A binder for this site must fit a surface that mixes aromatic rings, opposite charges and a loop rich in proline, glycine and serine. Covering the nonpolar parts can be favorable, but burying a nearby charge without a partner carries a cost. The site belongs to a bacterial protein containing a PadR transcription regulator N-terminal domain. Every structure and outcome described here is computed, and none has been measured.

Target sequence: MEPNLVQFKKGVLELCVLALLAKADSYGYDIASRLSDAIDMGEGTIYPLMRRMQKDGLVSTYFVESPSGPPRKYYTLTEQGRQSLNSQRTAWTAFTKAVHAVLGSDDTPSPAPAASSPTPTTLTVQKTVRNTQA

Starting 93-residue minibinder: GLSLAEQVIRRLRAQPDIDHRIAEFPANGRRYRVVVRIWPMPADPEEVILRVRLEDIDTGELVAARAIAANADDPPDEAAIDREVSRVAARLN

Folding the sequences together gives this model.
């Protein structure tokens, strides 16, 4: 993985975790697995992030007993986490648009404003229009 | 005298393996077991989990269970274990 790409991914990971949890409470392994699959980010980055998010009050956790072995740690989105998701989603959208504009990633030229002078009108044309035509 | 929680704590602390302790004791005309485990979190190797279970030996019922996670670099100490044991033992009051 390129070093620059890793830094970009780290900047969006919290937003991604918040978005996953807004859909459903999740077991920590499932969050880490889905983010690894979706954006190829290692578990060594994702677990420390989730611990920080819990410390910051964006998520909370609870345990569910397992039939054999340790209980599973589930993450749930707090109200503060939902507010942060909404704010971060808006900021991300604005940020990515600005970056694309600076980089020229949206290279399709805007259509020039229609240069048809209105011929004067006419009038009226009333009539017509012609109704004419559409 | 000692409260029930204090009696259970003393029995647990008498055991040398802090990661796995069991105390059996009578209360309310029944027999109970407290099981304390500390082990690595399967999904996150930088965390450990402390779990405390209270079981009714006579019926096999799980009466209460508590779990907390801690950083593996700062695992639960005896005071943290005592707190969780006191909380499960309180279910018998």
């Amino acid at each position: 993985m390129e070093p620059n790409l890793v830094q970009f991914k780290k900047g969006v990971l919290e937003l991604c975790v918040l978005a996953l949890l807004a859909k459903a409470d999740s077991y920590g392994y499932d969050i880490a697995s889905r983010l690894s699959d979706a954006i190829d980010m290692g578990e060594g980055t994702i677990y420390p992030l989730m611990r920080r998010m819990q410390k910051d009050g964006l998520v909370s956790t609870y345990f569910v007993e397992s039939p054999s072995g340790p209980p599973r740690k589930y993450y749930t989105l707090t109200e503060q986490g939902r507010q942060s998701l909404n704010s971060q989603r808006t900021a991300w959208t604005a940020f990515t648009k600005a970056v694309h504009a600076v980089l020229g990633s949206d290279d399709t030229p805007s259509p020039a404003p229609a240069a048809s002078s209105p011929t004067p009108t006419t009038l009226t044309v009333q009539k017509t229009v012609r109704n004419t035509q559409a | 005298g000692l409260s029930l929680a204090e009696q259970v704590i003393r029995r647990l602390r008498a055991q040398p393996d802090i990661d796995h302790r069991i105390a059996e004791f009578p209360a309310n005309g029944r027999r109970y077991r407290v099981v304390v485990r500390i082990w690595p979190m399967p999904a996150d190797p930088e965390e450990v989990i402390l779990r405390v279970r209270l079981e009714d030996i006579d019926t096999g019922e799980l009466v209460a269970a508590r779990a907390i996670a801690a950083n593996a670099d700062d695992p639960p100490d005896e005071a943290a274990i005592d707190r969780e044991v006191s909380r499960v033992a309180a279910r018998l009051n």

Each design makes one swap in the current lead, initially the starting sequence, and is compared with that lead. Residues belong to the binder unless identified as the target's.

## Design 1: W39A

The swap W39A, in strand 2, lowers predicted affinity. It reduces a broad indole to a methyl group, but neither this design nor the start can be placed reliably on the target, so no particular contact can be blamed.

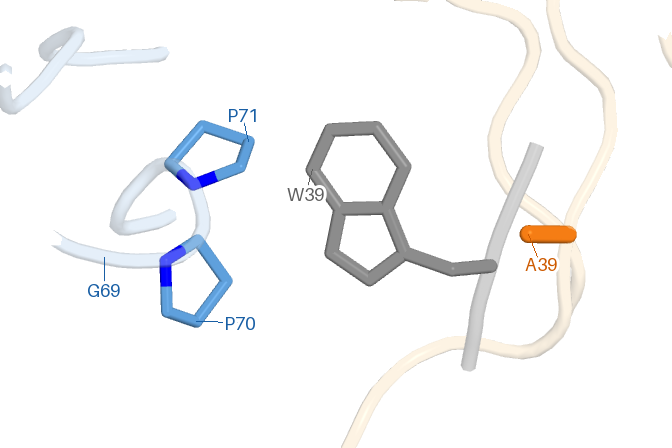
W39A near target G69, P70 and P71, with the old side chain gray, the new one orange and target residues blue. Throughout, dashed lines are the polar contacts of just the one model drawn; the text follows the consensus of the predictions, so the two can differ.

## Design 2: E47D

In strand 3, E47D is computed to be unfavorable. Aspartate keeps the negative charge on a shorter arm. Reach may therefore matter, although both binding geometries are too uncertain to show it.

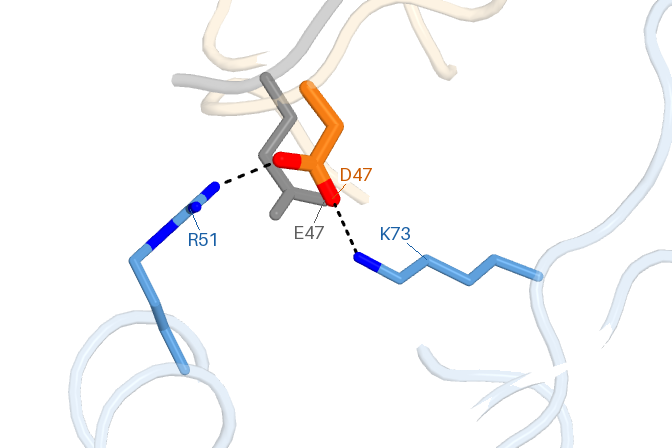
E47D beside target R51 and K73.

## Design 3: A67E

With A67E, in strand 4, predicted affinity falls. Glutamate adds both bulk and charge, and no dependable model of either complex shows which is responsible. The start remains the current lead.

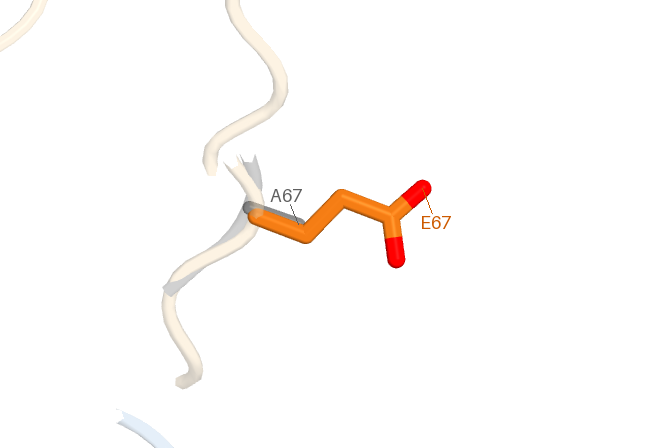
A67E, with the old binder superimposed on the new pose and no target residue near enough to draw.

## Design 4: R51N

Predicted affinity rises with R51N, in strand 3. The previously uncertain complex now has a defined arrangement, in which N51 hydrogen-bonds to target E65 and rests against target P71. Arginine could in principle pair with that glutamate, so its length is a plausible obstacle. This design becomes the current lead.

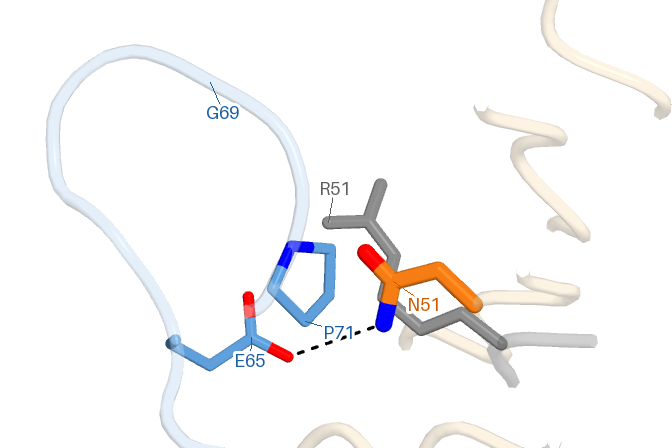
R51N with target E65, G69 and P71.

## Design 5: A43G

The loop swap A43G is computed to be strongly favorable. Alanine lies against target Y47, whereas glycine only grazes target Y29, E43 and Y47. Elsewhere, A69 gains contact with target F63. Glycine's small size and backbone freedom may let the binder settle more closely. G43 joins N51 in the current lead.

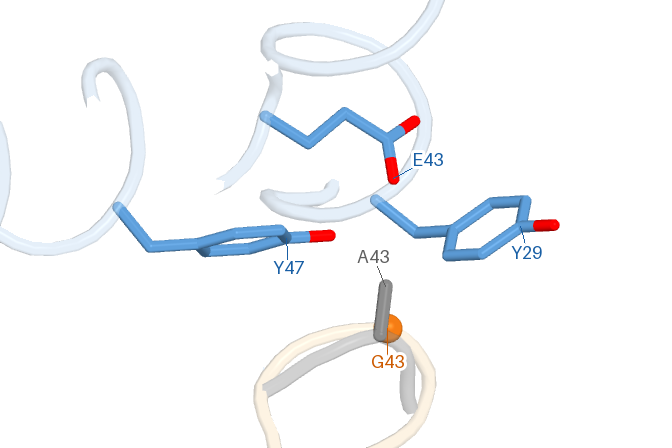
A43G among target Y29, E43 and Y47.

## Design 6: A69F

Introducing A69F in strand 4 lowers predicted affinity. Phenylalanine keeps alanine's contact with target F63 and also reaches target K73. However, M41 and I49 lose target F63, and W39 loses target P71. The larger ring seems to gain its place at its neighbors' expense.

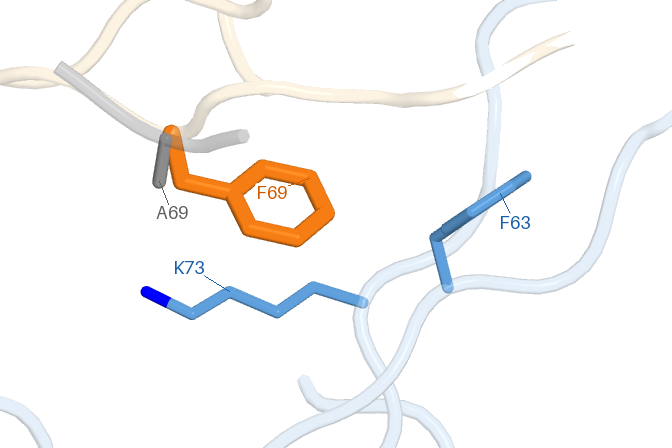
A69F next to target F63 and K73.

## Design 7: E47D with G43 and N51

Made in the current lead, E47D is computed to be unfavorable. Glutamate lies along target R51 and forms a salt bridge with target K73, while aspartate holds no lasting contact. P42 also parts from target P70, and D44 from target Y47. The shorter side chain probably cannot bring its charge within range.

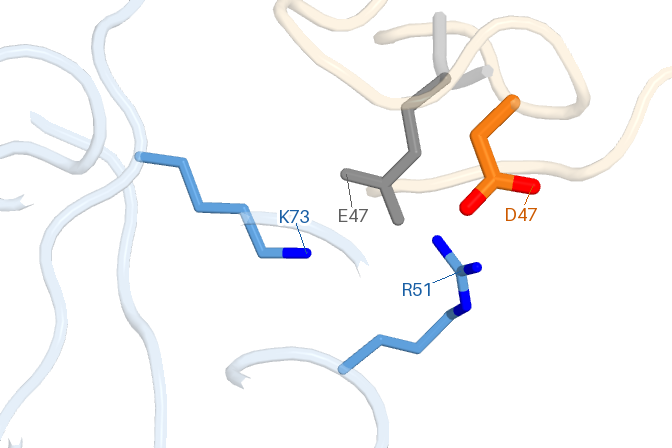
E47D and target residues R51 and K73.

## Design 8: P42V

The loop swap P42V raises predicted affinity. Proline contacts target P70, whereas valine sits against Y29 in a target helix, and L62 now meets target E65. A branched hydrocarbon suits a tyrosine ring, and releasing proline's backbone constraint may also help. The current lead now carries V42, G43 and N51.

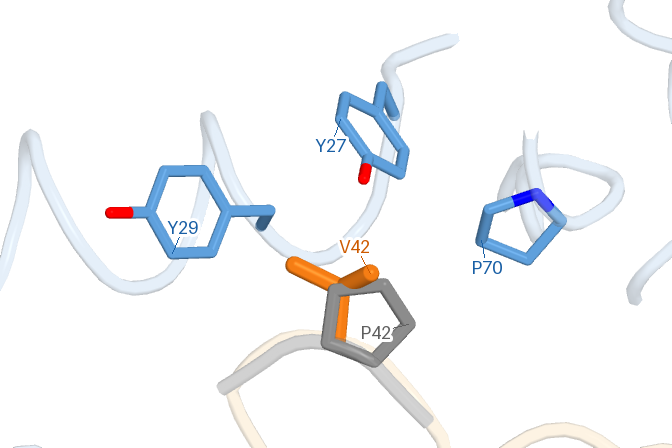
P42V with target Y27, Y29 and P70.

## Design 9: W39F

Predicted affinity falls sharply with W39F. Tryptophan spans G69, P70 and P71 of the target loop, but phenylalanine covers only the prolines. Target E65 also loses its salt bridge with R53 and its contact with L62. The full indole may be needed to hold this stretch of the target in position.

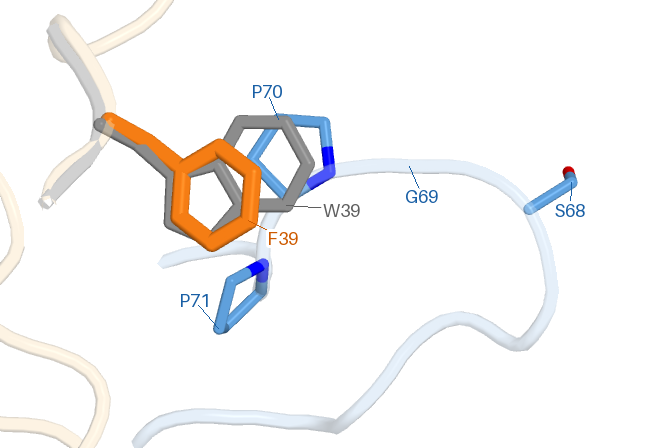
W39F against target S68, G69, P70 and P71.

## Design 10: V42S

V42S is computed to be strongly unfavorable. Valine's contact with target Y29 gives way to a backbone hydrogen bond with target Y47, and L62 leaves target E65. The new bond apparently cannot replace the nonpolar surface that valine or proline offers here.

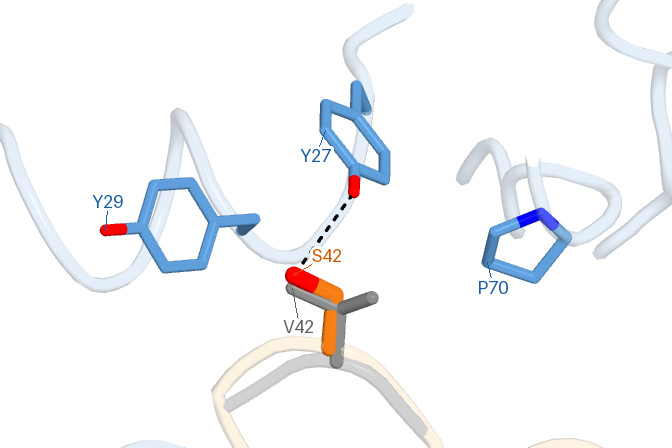
V42S near target Y27, Y29 and P70.

## Design 11: A69P

With A69P, predicted affinity drops steeply. Both residues contact target F63, but R53 trades its salt bridge with target E65 for a hydrogen bond to the backbone of target P67, and L62 loses target E65. Proline lacks the amide hydrogen used in strand pairing, so it may distort the sheet.

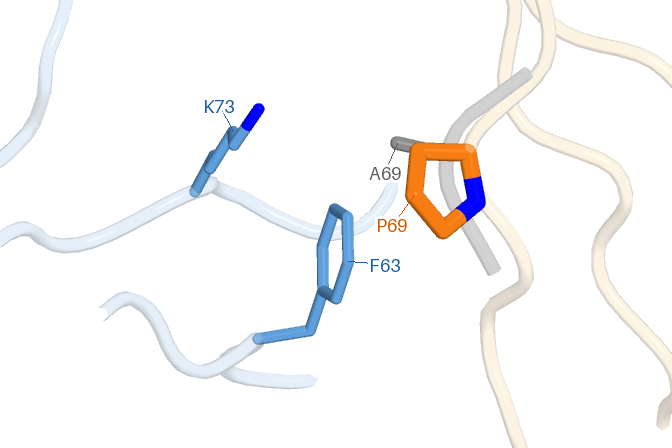
A69P beside target F63 and K73.

## Design 12: D44Q

The loop swap D44Q is computed to be unfavorable. Glutamine preserves aspartate's contact with target Y47 but cannot keep its salt bridge with target R51. E47 loses contact with that arginine too, suggesting that the charge at position 44 helps hold it in place.

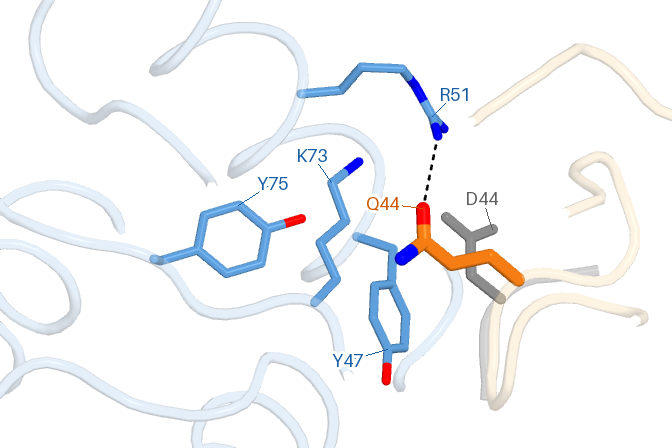
D44Q among target Y47, R51, K73 and Y75.

## Design 13: A67F

A67F brings a large fall in predicted affinity. Alanine fits against target F63 and P71, and phenylalanine extends to target E65 as well. Yet N51 loses its hydrogen bond to that glutamate, V42 leaves target Y29, and E47 leaves target R51. The ring probably wedges apart surfaces that a methyl group allows to meet.

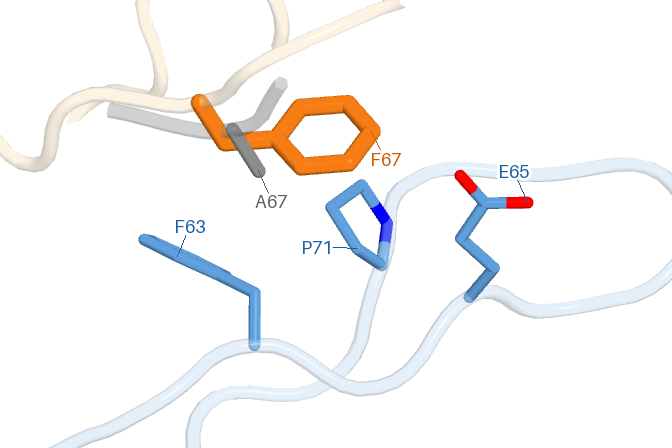
A67F with target F63, E65 and P71.

## Design 14: A67R

At the same position, A67R is computed to be highly unfavorable. Where alanine nestles against target F63 and P71, arginine yields no reliable binding geometry. Acidic, aromatic and basic replacements all fare worse than alanine, which points to size as their shared problem.

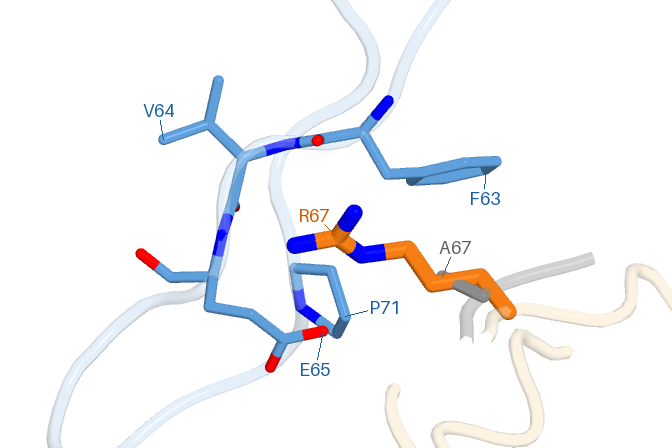
A67R superimposed on the earlier design's pose, with target F63, V64, E65 and P71.

## Design 15: W39D

W39D greatly lowers predicted affinity. Tryptophan covers target G69, P70 and P71, but with aspartate the binder's placement becomes uncertain. A small, strongly hydrated carboxylate is a poor match for proline rings. Together with the alanine and phenylalanine swaps, this suggests a need for a broad aromatic face.

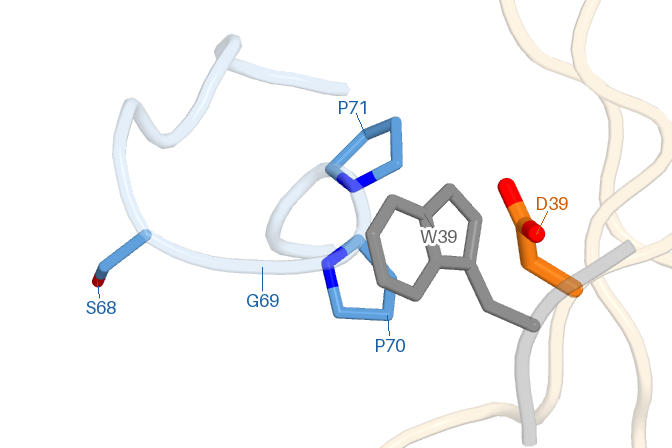
W39D near target S68, G69, P70 and P71.

## Design 16: E47M

Predicted affinity falls steeply with E47M. Methionine has roughly the length to lie along target R51 as glutamate does, but cannot form the salt bridge with target K73, and the modelled complex is no longer dependable. Read alongside E47D, this implies that both charge and reach matter.

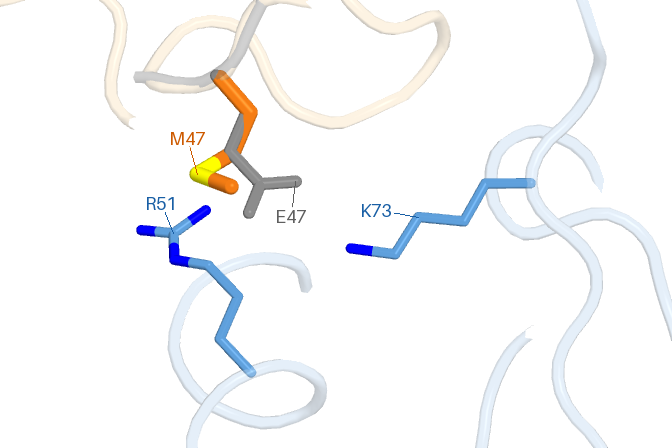
E47M superimposed on the earlier design's pose, with target R51 and K73.

## Design 17: L62Y

The loop swap L62Y leaves predicted affinity essentially unchanged. Leucine leans on target E65, while tyrosine only brushes target S66 and P67. R53 gains hydrogen bonds to the backbone of target S66 and G69, which may offset the lost packing. The current lead keeps leucine.

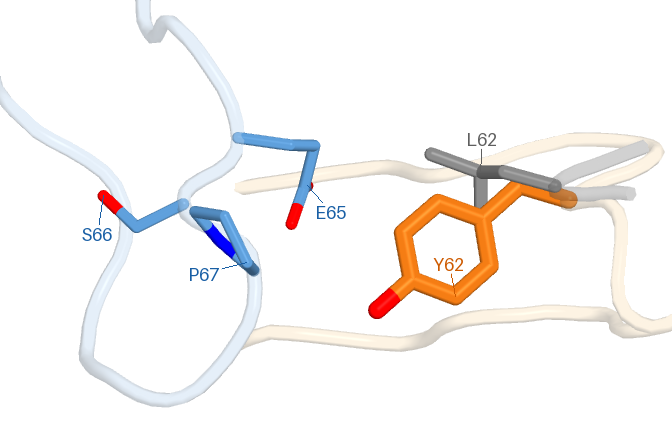
L62Y beside target E65, S66 and P67.

## Design 18: R66V

In strand 4, R66V is computed to be strongly unfavorable. Both arginine and valine make only marginal contact with target E65, so the interface contacts do not explain the result. An effect within the binder itself is possible.

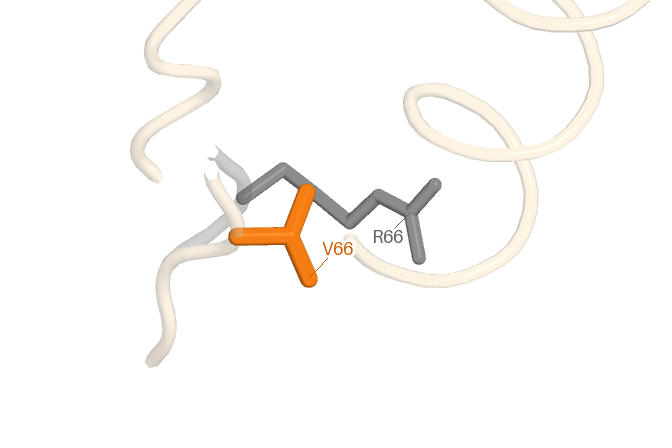
R66V, with no target residue close enough to be shown.

## Design 19: N51S

N51S is computed to be about neutral. Serine stays against target P71 but lacks asparagine's hydrogen bond to target E65, and W39 loses target P71. That hydrogen bond thus appears dispensable, and the benefit of R51N may come mainly from removing arginine. The current lead keeps asparagine.

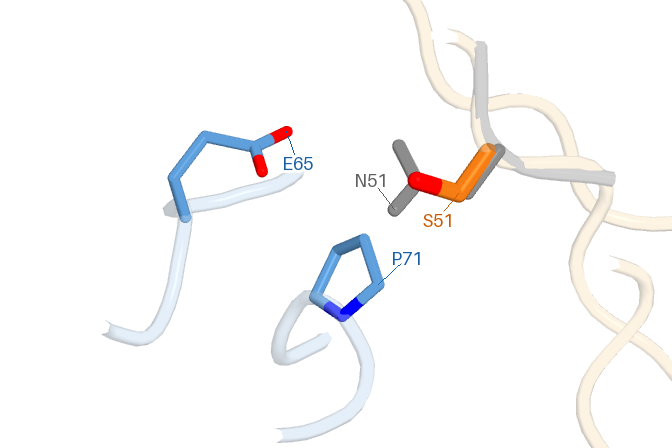
N51S with target E65 and P71.

## The resulting interface

Design 8 is the best of the series. It combines R51N, A43G and P42V, has a confidently modelled interface, and far exceeds the start in predicted affinity.

Final sequence: GLSLAEQVIRRLRAQPDIDHRIAEFPANGRRYRVVVRIWPMVGDPEEVILNVRLEDIDTGELVAARAIAANADDPPDEAAIDREVSRVAARLN

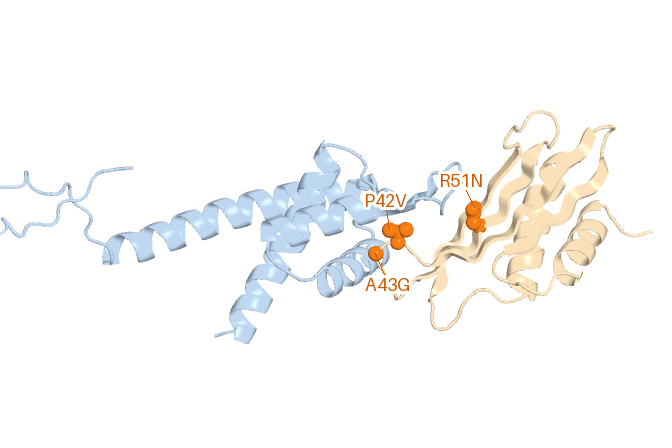
The whole final complex, with the target pale blue, the binder pale orange and side chains that differ from the start as orange spheres.

The predictions favor a close nonpolar fit around target F63 and the neighboring proline-rich loop. Tryptophan at binder position 39 covers target G69, P70 and P71, while M41, I49, A67 and A69 gather around target F63. Alanine is preferred at 67 and 69, and a compact polar residue such as asparagine or serine at 51. In the binder's loop, valine at 42 meets target Y29, with glycine favored beside it at 43.

Around this core, the models favor complementary charges. D44 and E46 pair with target R51, the full-length glutamate E47 reaches target K73, and R53 pairs with target E65. Position 62 accepts leucine or tyrosine, while R66 is best retained despite its unclear role. The predictions argue against shrinking the ring at 39, making 42 polar, neutralizing 44 or 47, shortening 47, placing arginine at 51, adding bulk at 67 or 69, and putting proline into the strand at 69.